The target is an arsenic metallochaperone ArsD family protein from Finegoldia.

Target sequence (possibly a single domain): MKMMIFENKVDENNLFENEMDNRNSVMLSFFLQKLRTKKIVVDRFKLNKNPEMFEQHGITQRIDDGMKLPITIVDGKIVLSGRYPKSYEILDFLHIDRNIFNQAYVNDKRKF

Starting nanobody, numbered sequentially along the chain: QVQLVESGGGLVQAGASLRLSCAASGSTYIKNLVETGWYRQAPGKQRELVAAIDSDDGLINYADSVKGRFTISRDRAKNMVYLQMNSLKPEDTAVYYCNFKYVYGGKLKQSWGQGTQVTVSS

Predicted starting complex, target first:
Amino acid sequence: MKMMIFENKVDENNLFENEMDNRNSVMLSFFLQKLRTKKIVVDRFKLNKNPEMFEQHGITQRIDDGMKLPITIVDGKIVLSGRYPKSYEILDFLHIDRNIFNQAYVNDKRKF
Amino acid sequence: QVQLVESGGGLVQAGASLRLSCAASGSTYIKNLVETGWYRQAPGKQRELVAAIDSDDGLINYADSVKGRFTISRDRAKNMVYLQMNSLKPEDTAVYYCNFKYVYGGKLKQSWGQGTQVTVSS
């Protein structure tokens, strides 16, 4: 199972202008680093750095047809567009147990 | 910057419990949190992760050595993070540090507390 995320260019000179998108991109990088420790790799492609991958996977046509970046693909199928996936969504799209990092034992009795 | 203050450490016997608390204050960057958690450092060892919570969805990562014994939790309204430590062992003896990771200027930044000592006697 293969996930790819196609993204807009991030303008490093205007990081505060798009604060939420920049935050979400950094959050993605942080979470993907944790997944890499579990031998799970997700590929990221940026519009200005990987235009050939956008063409190869039909993303350029989707954008021309009005689809908004970022676009997430799993096994060649678009599963999300117009925003970054959340950490739990990445796990769900890949059919990975949400407890991959969580303890299997739930401590509900201690909340009382 | 985010200021962090830990509390709840102490000297206990093996098998006992402690609850650590971490209060975060003094920053508009709390809305850009990525992860909050607890680390520890025993004498002569490198600082290691104990438990962390993803700020968006609450996914939790525990160190293998504490799974089943420790529970991390949070109160988002109060900017508090807690570590419930049960079935304490001498090897849990360390200074425990609260850690907040956040985004500022498009980069991942972090803040540390001063630490709270936990000592577990046999």

All structures and binding effects here are predicted by computation, and none comes from an experiment.

## Candidate 1: L59I

Q: What happens when CDR2 of the binder takes the change L59I?

A: The candidate ranks worse than the starting design, which remains the reference. Isoleucine keeps leucine's size but branches closer to the backbone. Neither design can be placed reliably on the target, so contacts offer no explanation.

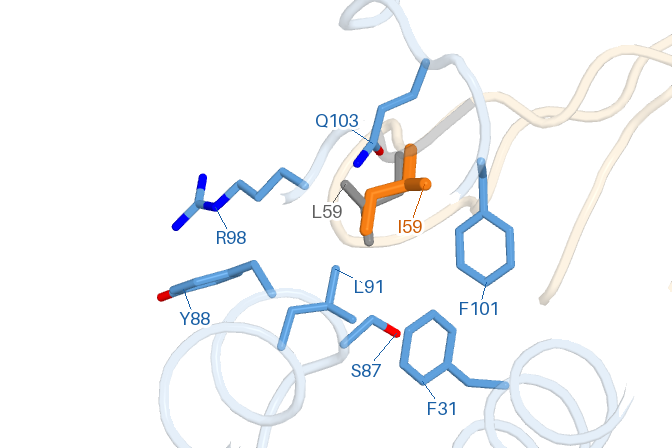
L59I near target Phe31, Tyr88 and Leu91, with the old side chain gray, the new one orange and target residues blue. These views use one predicted model apiece and draw its polar contacts as dashes; the description keeps to bonds found in a majority of the models.

## Candidate 2: L108V

Q: How does L108V, in CDR3, compare?

A: It ranks lower and is dropped. Valine is a carbon shorter than leucine, but with the binding position uncertain for both, we cannot point to a lost contact.

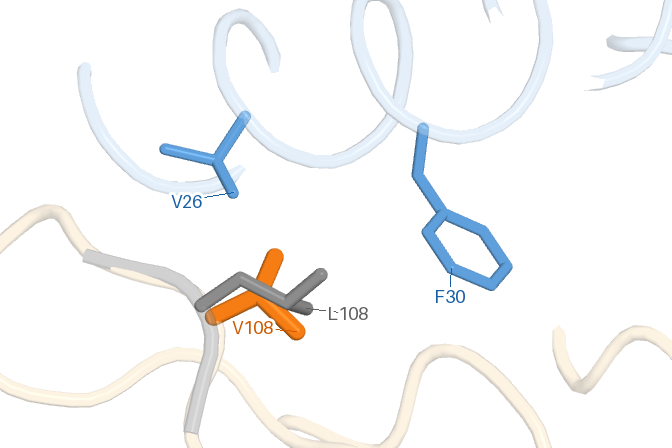
L108V with target Val26 and Phe30.

## Candidate 3: V103I

Q: What does V103I do, also in CDR3?

A: The predicted effect is negative, and Val103 stays. The change adds a carbon to a branched hydrophobic side chain. Again, neither model is dependable enough to show why that matters.

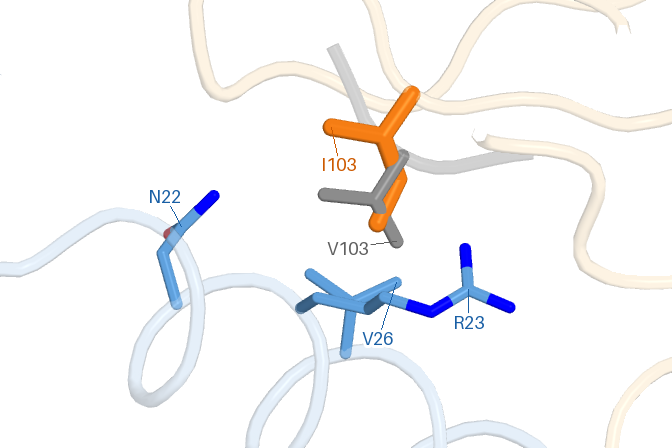
V103I beside target Asn22, Arg23 and Val26.

## Candidate 4: L33S

Q: Suppose CDR1 receives L33S?

A: The candidate ranks better and becomes the reference. The binder now has a credible placement, with the backbone of its Ser33 hydrogen-bonding to Arg23 in a target helix. That bond does not use serine's hydroxyl, so the small, polar side chain may help indirectly, by letting the loop settle.

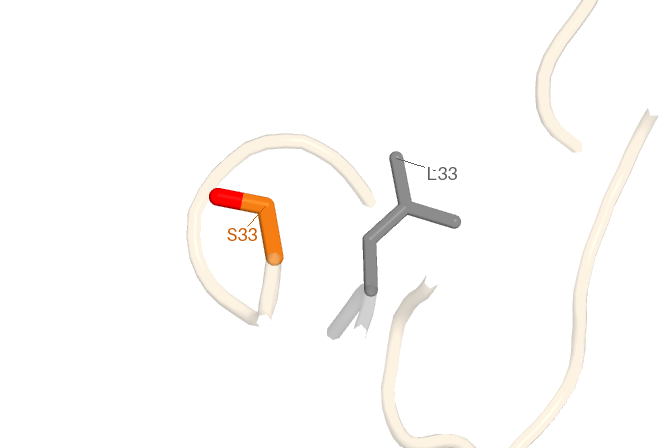
L33S, with no target residue near enough to draw.

## Candidate 5: Y29S

Q: And Y29S, in the same loop?

A: The ranking is about level, so the reference keeps Tyr29. The binder repositions, but neither the aromatic ring nor the serine holds a consistent contact with the target. This side chain appears to contribute little.

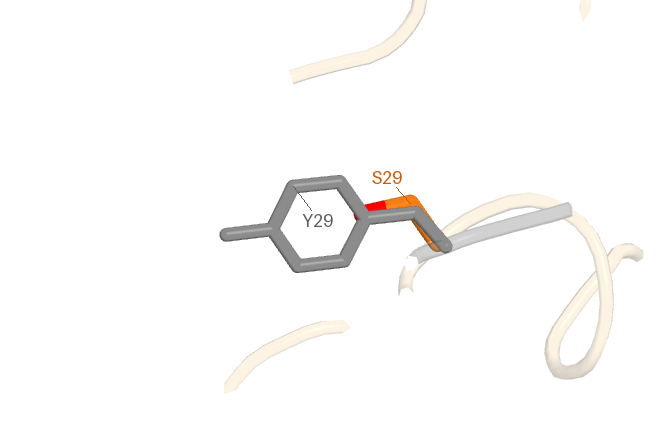
Y29S, with the old binder overlaid on the new pose and no target residue within drawing range.

## Candidate 6: I60T

Q: What follows from I60T in CDR2?

A: This candidate is predicted to bind better, and Thr60 is carried forward. Ile60 had no lasting contact, whereas threonine hydrogen-bonds to target Asn102. It keeps the branched shape and adds a hydroxyl, which plausibly suits asparagine's polar amide. The binder also moves, bringing its framework Tyr62 against Asn102 and taking its Asp56 off target Met27.

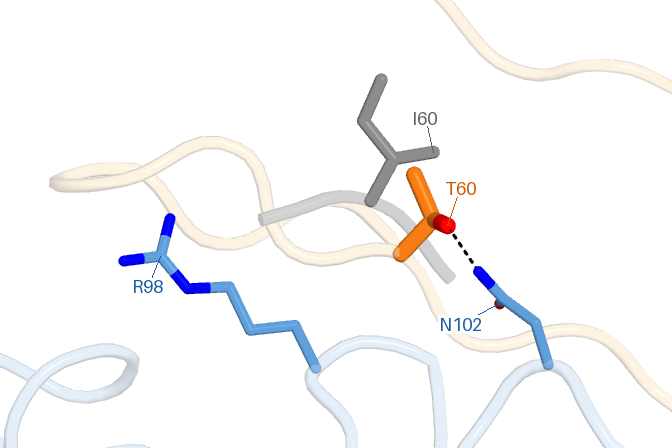
I60T with target Arg98 and Asn102.

## Candidate 7: L59I

Q: How does L59I fare on the current reference?

A: It ranks about the same, and Leu59 stays. Leucine rests against target Phe31, Tyr88, Leu91 and Arg98. Isoleucine keeps Phe31 and Tyr88 but trades the others for Ser87 and Phe101, while binder Asp54 reaches target Met27. In this background, the largely hydrophobic patch seems to accept either shape.

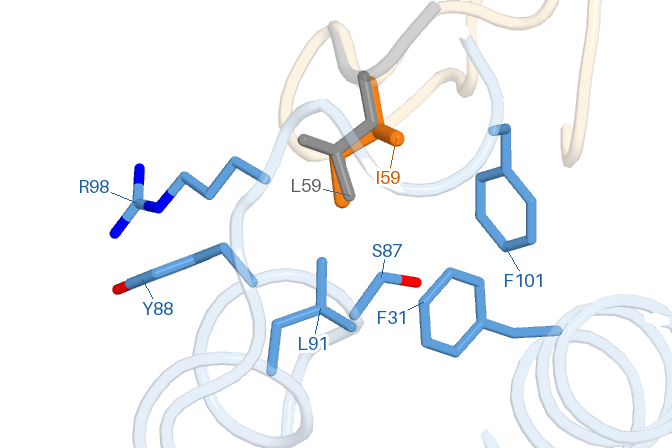
L59I among target Phe31, Ser87, Tyr88, Leu91, Arg98 and Phe101.

## Candidate 8: G58I

Q: What about G58I, next door in CDR2?

A: It ranks far higher and becomes the reference. Glycine, lacking a side chain, made no regular contact. Isoleucine lies against target Tyr88 and Arg98, probably covering the aromatic ring and the hydrocarbon part of the arginine.

The binder resettles too, which may account for some of the gain. Its Asp56 meets target Tyr88, and its framework Lys67 hydrogen-bonds to the backbone of target Asn102. In exchange, binder Val34 leaves target Met27, binder Asp54 loses a hydrogen bond to target Ser87, and Asp56 gives up a salt bridge with target Arg23.

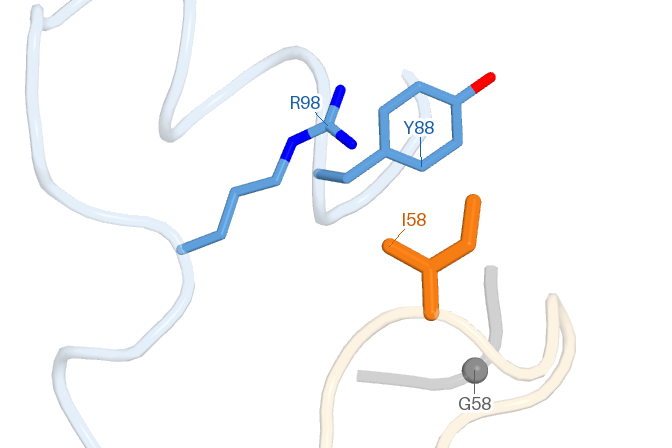
G58I with target Tyr88 and Arg98.

## Candidate 9: L108F

Q: In CDR3, what is the effect of L108F?

A: The candidate is predicted to bind far worse and is set aside. Both leucine and phenylalanine touch target Phe30, so the contacts alone do not explain the drop. The larger, rigid ring may fit poorly against this helix.

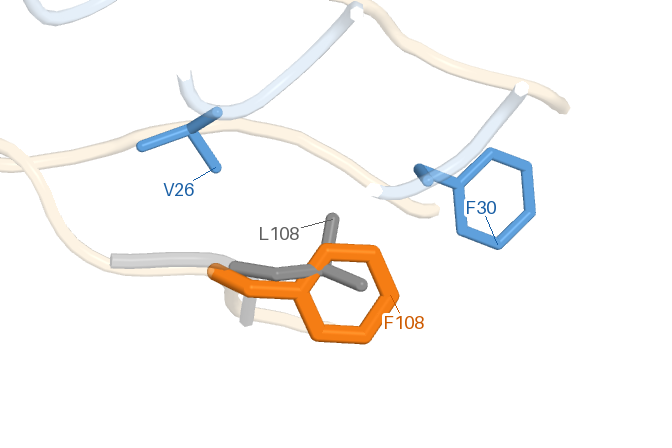
L108F beside target Val26 and Phe30.

## Candidate 10: L59R

Q: Where does L59R, in CDR2, leave the design?

A: It ranks far lower, and the reference is unchanged. Leu59 nestles among target Phe31, Ser87, Tyr88, Leu91 and Arg98, but with arginine the binder has no reliable placement at all. A long, positive side chain is probably hard to bury in a hydrophobic patch bordered by another arginine.

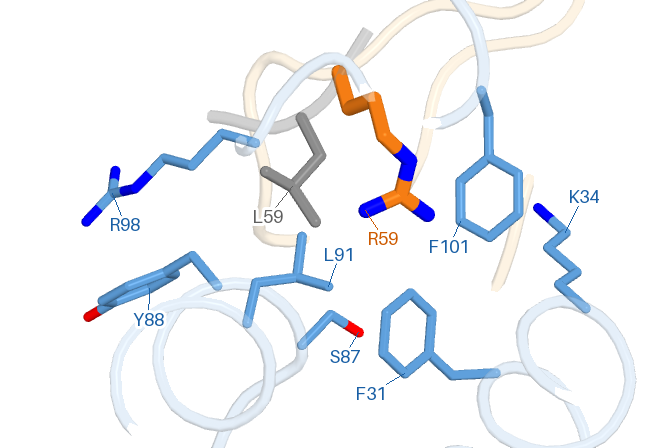
L59R with target Phe31, Tyr88, Leu91, Arg98 and their neighbours.

## Candidate 11: S33L

Q: What if S33L returns CDR1 to its original sequence?

A: The predicted effect is roughly neutral, and Ser33 is retained. Either residue only grazes target Met27. Serine's earlier advantage therefore seems to depend on the background, and it no longer shows now that CDR2 has changed.

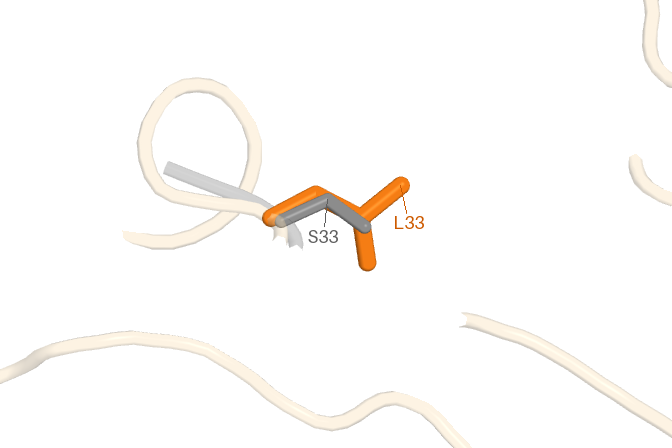
S33L, with no target residue close enough to appear.

## Candidate 12: K107V

Q: Does K107V in CDR3 make a difference?

A: The ranking hardly moves, so Lys107 stays. Lysine and valine both just brush target Val26. The position seems too peripheral for either charge or hydrophobicity to count for much.

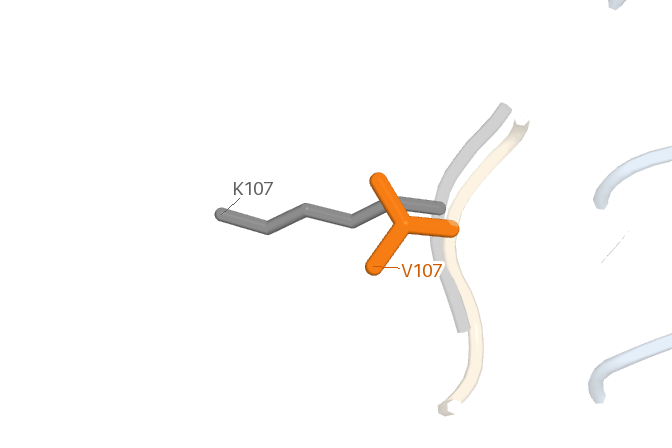
K107V, with no target residue near enough to be shown.

## Candidate 13: D54Y

Q: How does CDR2 respond to D54Y?

A: The candidate ranks worse and is not kept. Aspartate only skims target Ser87, while tyrosine reaches target Phe30, Phe31, Lys34 and Phe101. Binder Val34 also meets target Met27, and binder Asp56 hydrogen-bonds to the backbone of target Tyr88. However, Asp56 loses its salt bridge with target Lys86. That loss may outweigh the new packing, so touching more of the target is no guarantee of a gain.

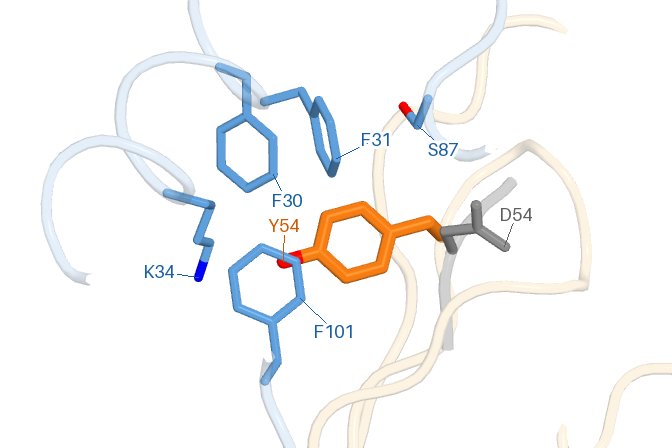
D54Y among target Phe30, Phe31, Lys34, Ser87 and Phe101.

## Candidate 14: L108I

Q: What comes of L108I in CDR3?

A: It ranks on a par with the reference, which keeps Leu108. Isoleucine preserves the contact with target Phe30 and adds target Val26, while binder Val34 picks up target Met27. These additions bring no evident benefit, but an aliphatic side chain of leucine's size seems to fit.

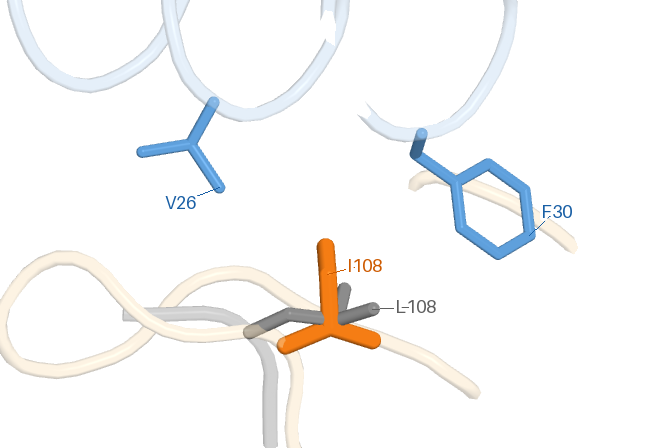
L108I with target Val26 and Phe30.

## Candidate 15: D56Y

Q: Now consider D56Y in CDR2: what is the result?

A: The predicted effect is strongly negative, and Asp56 stays. Aspartate forms a salt bridge with Lys86 in a target loop and leans on target Tyr88. Tyrosine touches both but has no charge to pair with the lysine. Binder Thr60 and Tyr62 also lose their backbone hydrogen bonds to target Asn102, and binder Lys67 loses its bond to that residue's backbone. The lost charge and added bulk may together unseat this side of the interface.

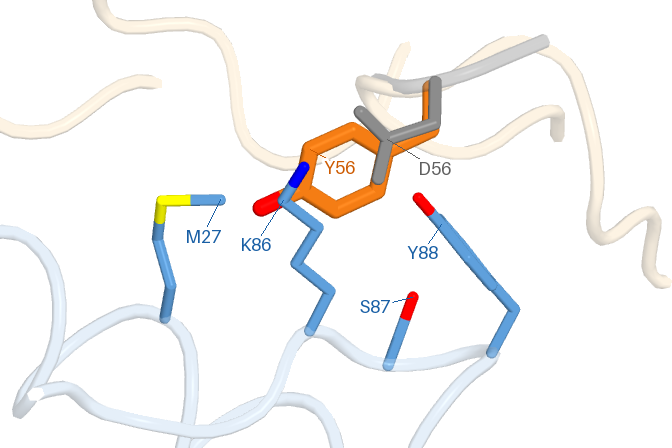
D56Y with target Met27, Lys86, Ser87 and Tyr88.

## Candidate 16: L108A

Q: How does L108A in CDR3 turn out?

A: It ranks far worse and is discarded. Alanine loses leucine's contact with target Phe30 and touches target Phe112 instead. Its methyl group is probably too short to cover Phe30. Alongside the results for valine, phenylalanine and isoleucine, this suggests a narrow preference for a leucine-sized side chain.

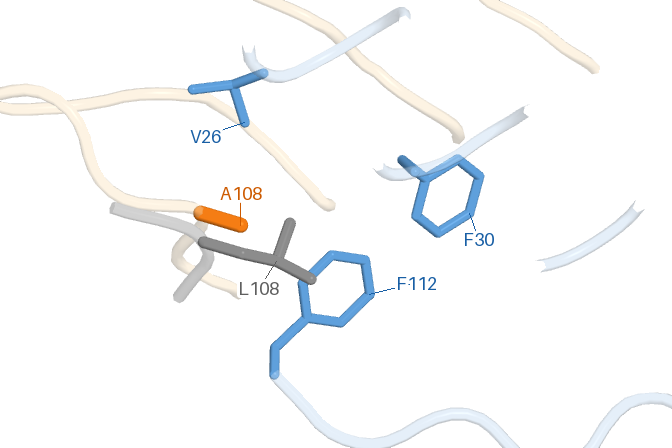
L108A with target Val26, Phe30 and Phe112.

## What this target wants

The best design overall is candidate 8, which combines L33S, I60T and G58I. It ranks far better than the start, though its predicted interface is only moderately certain.

Final sequence: QVQLVESGGGLVQAGASLRLSCAASGSTYIKNSVETGWYRQAPGKQRELVAAIDSDDILTNYADSVKGRFTISRDRAKNMVYLQMNSLKPEDTAVYYCNFKYVYGGKLKQSWGQGTQVTVSS

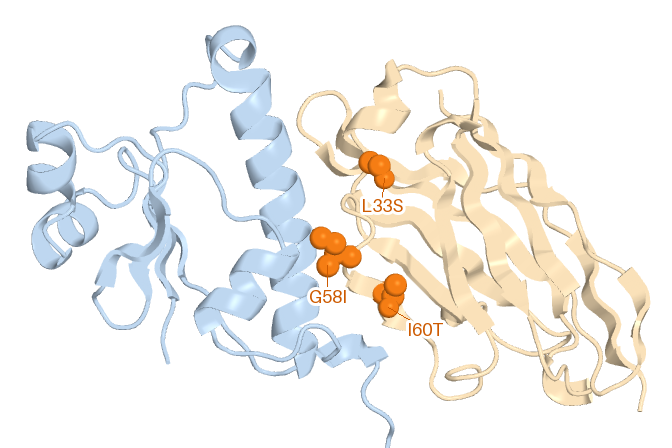
The final complex, with the target pale blue, the binder pale orange and the side chains that differ from the start as orange spheres.

The predictions favor an interface carried largely by CDR2. Binder position 58 benefits from a hydrophobic side chain such as isoleucine against target Tyr88 and Arg98. Position 59 suits leucine, or isoleucine in some backgrounds, in the patch around target Phe31, Tyr88 and Leu91. Polar contacts flank this core: binder Asp56 supplies a negative charge for target Lys86, while binder Thr60, Tyr62 and Lys67 hydrogen-bond to target Asn102.

Along the target helix bearing Phe30, the predictions favor leucine or isoleucine at binder position 108. Binder Val34, Glu35 and Lys101 also contact Phe30, and Glu35 forms a salt bridge with target Lys34, but none of these was varied. Binder Val103 lies against target Arg23 and Val26.

Binder positions 29 and 107 appear tolerant, as does 33 once CDR2 carries Ile58 and Thr60. The predictions argue against arginine at 59, tyrosine in place of Asp54 or Asp56, and a residue at 108 that is either aromatic or smaller than leucine.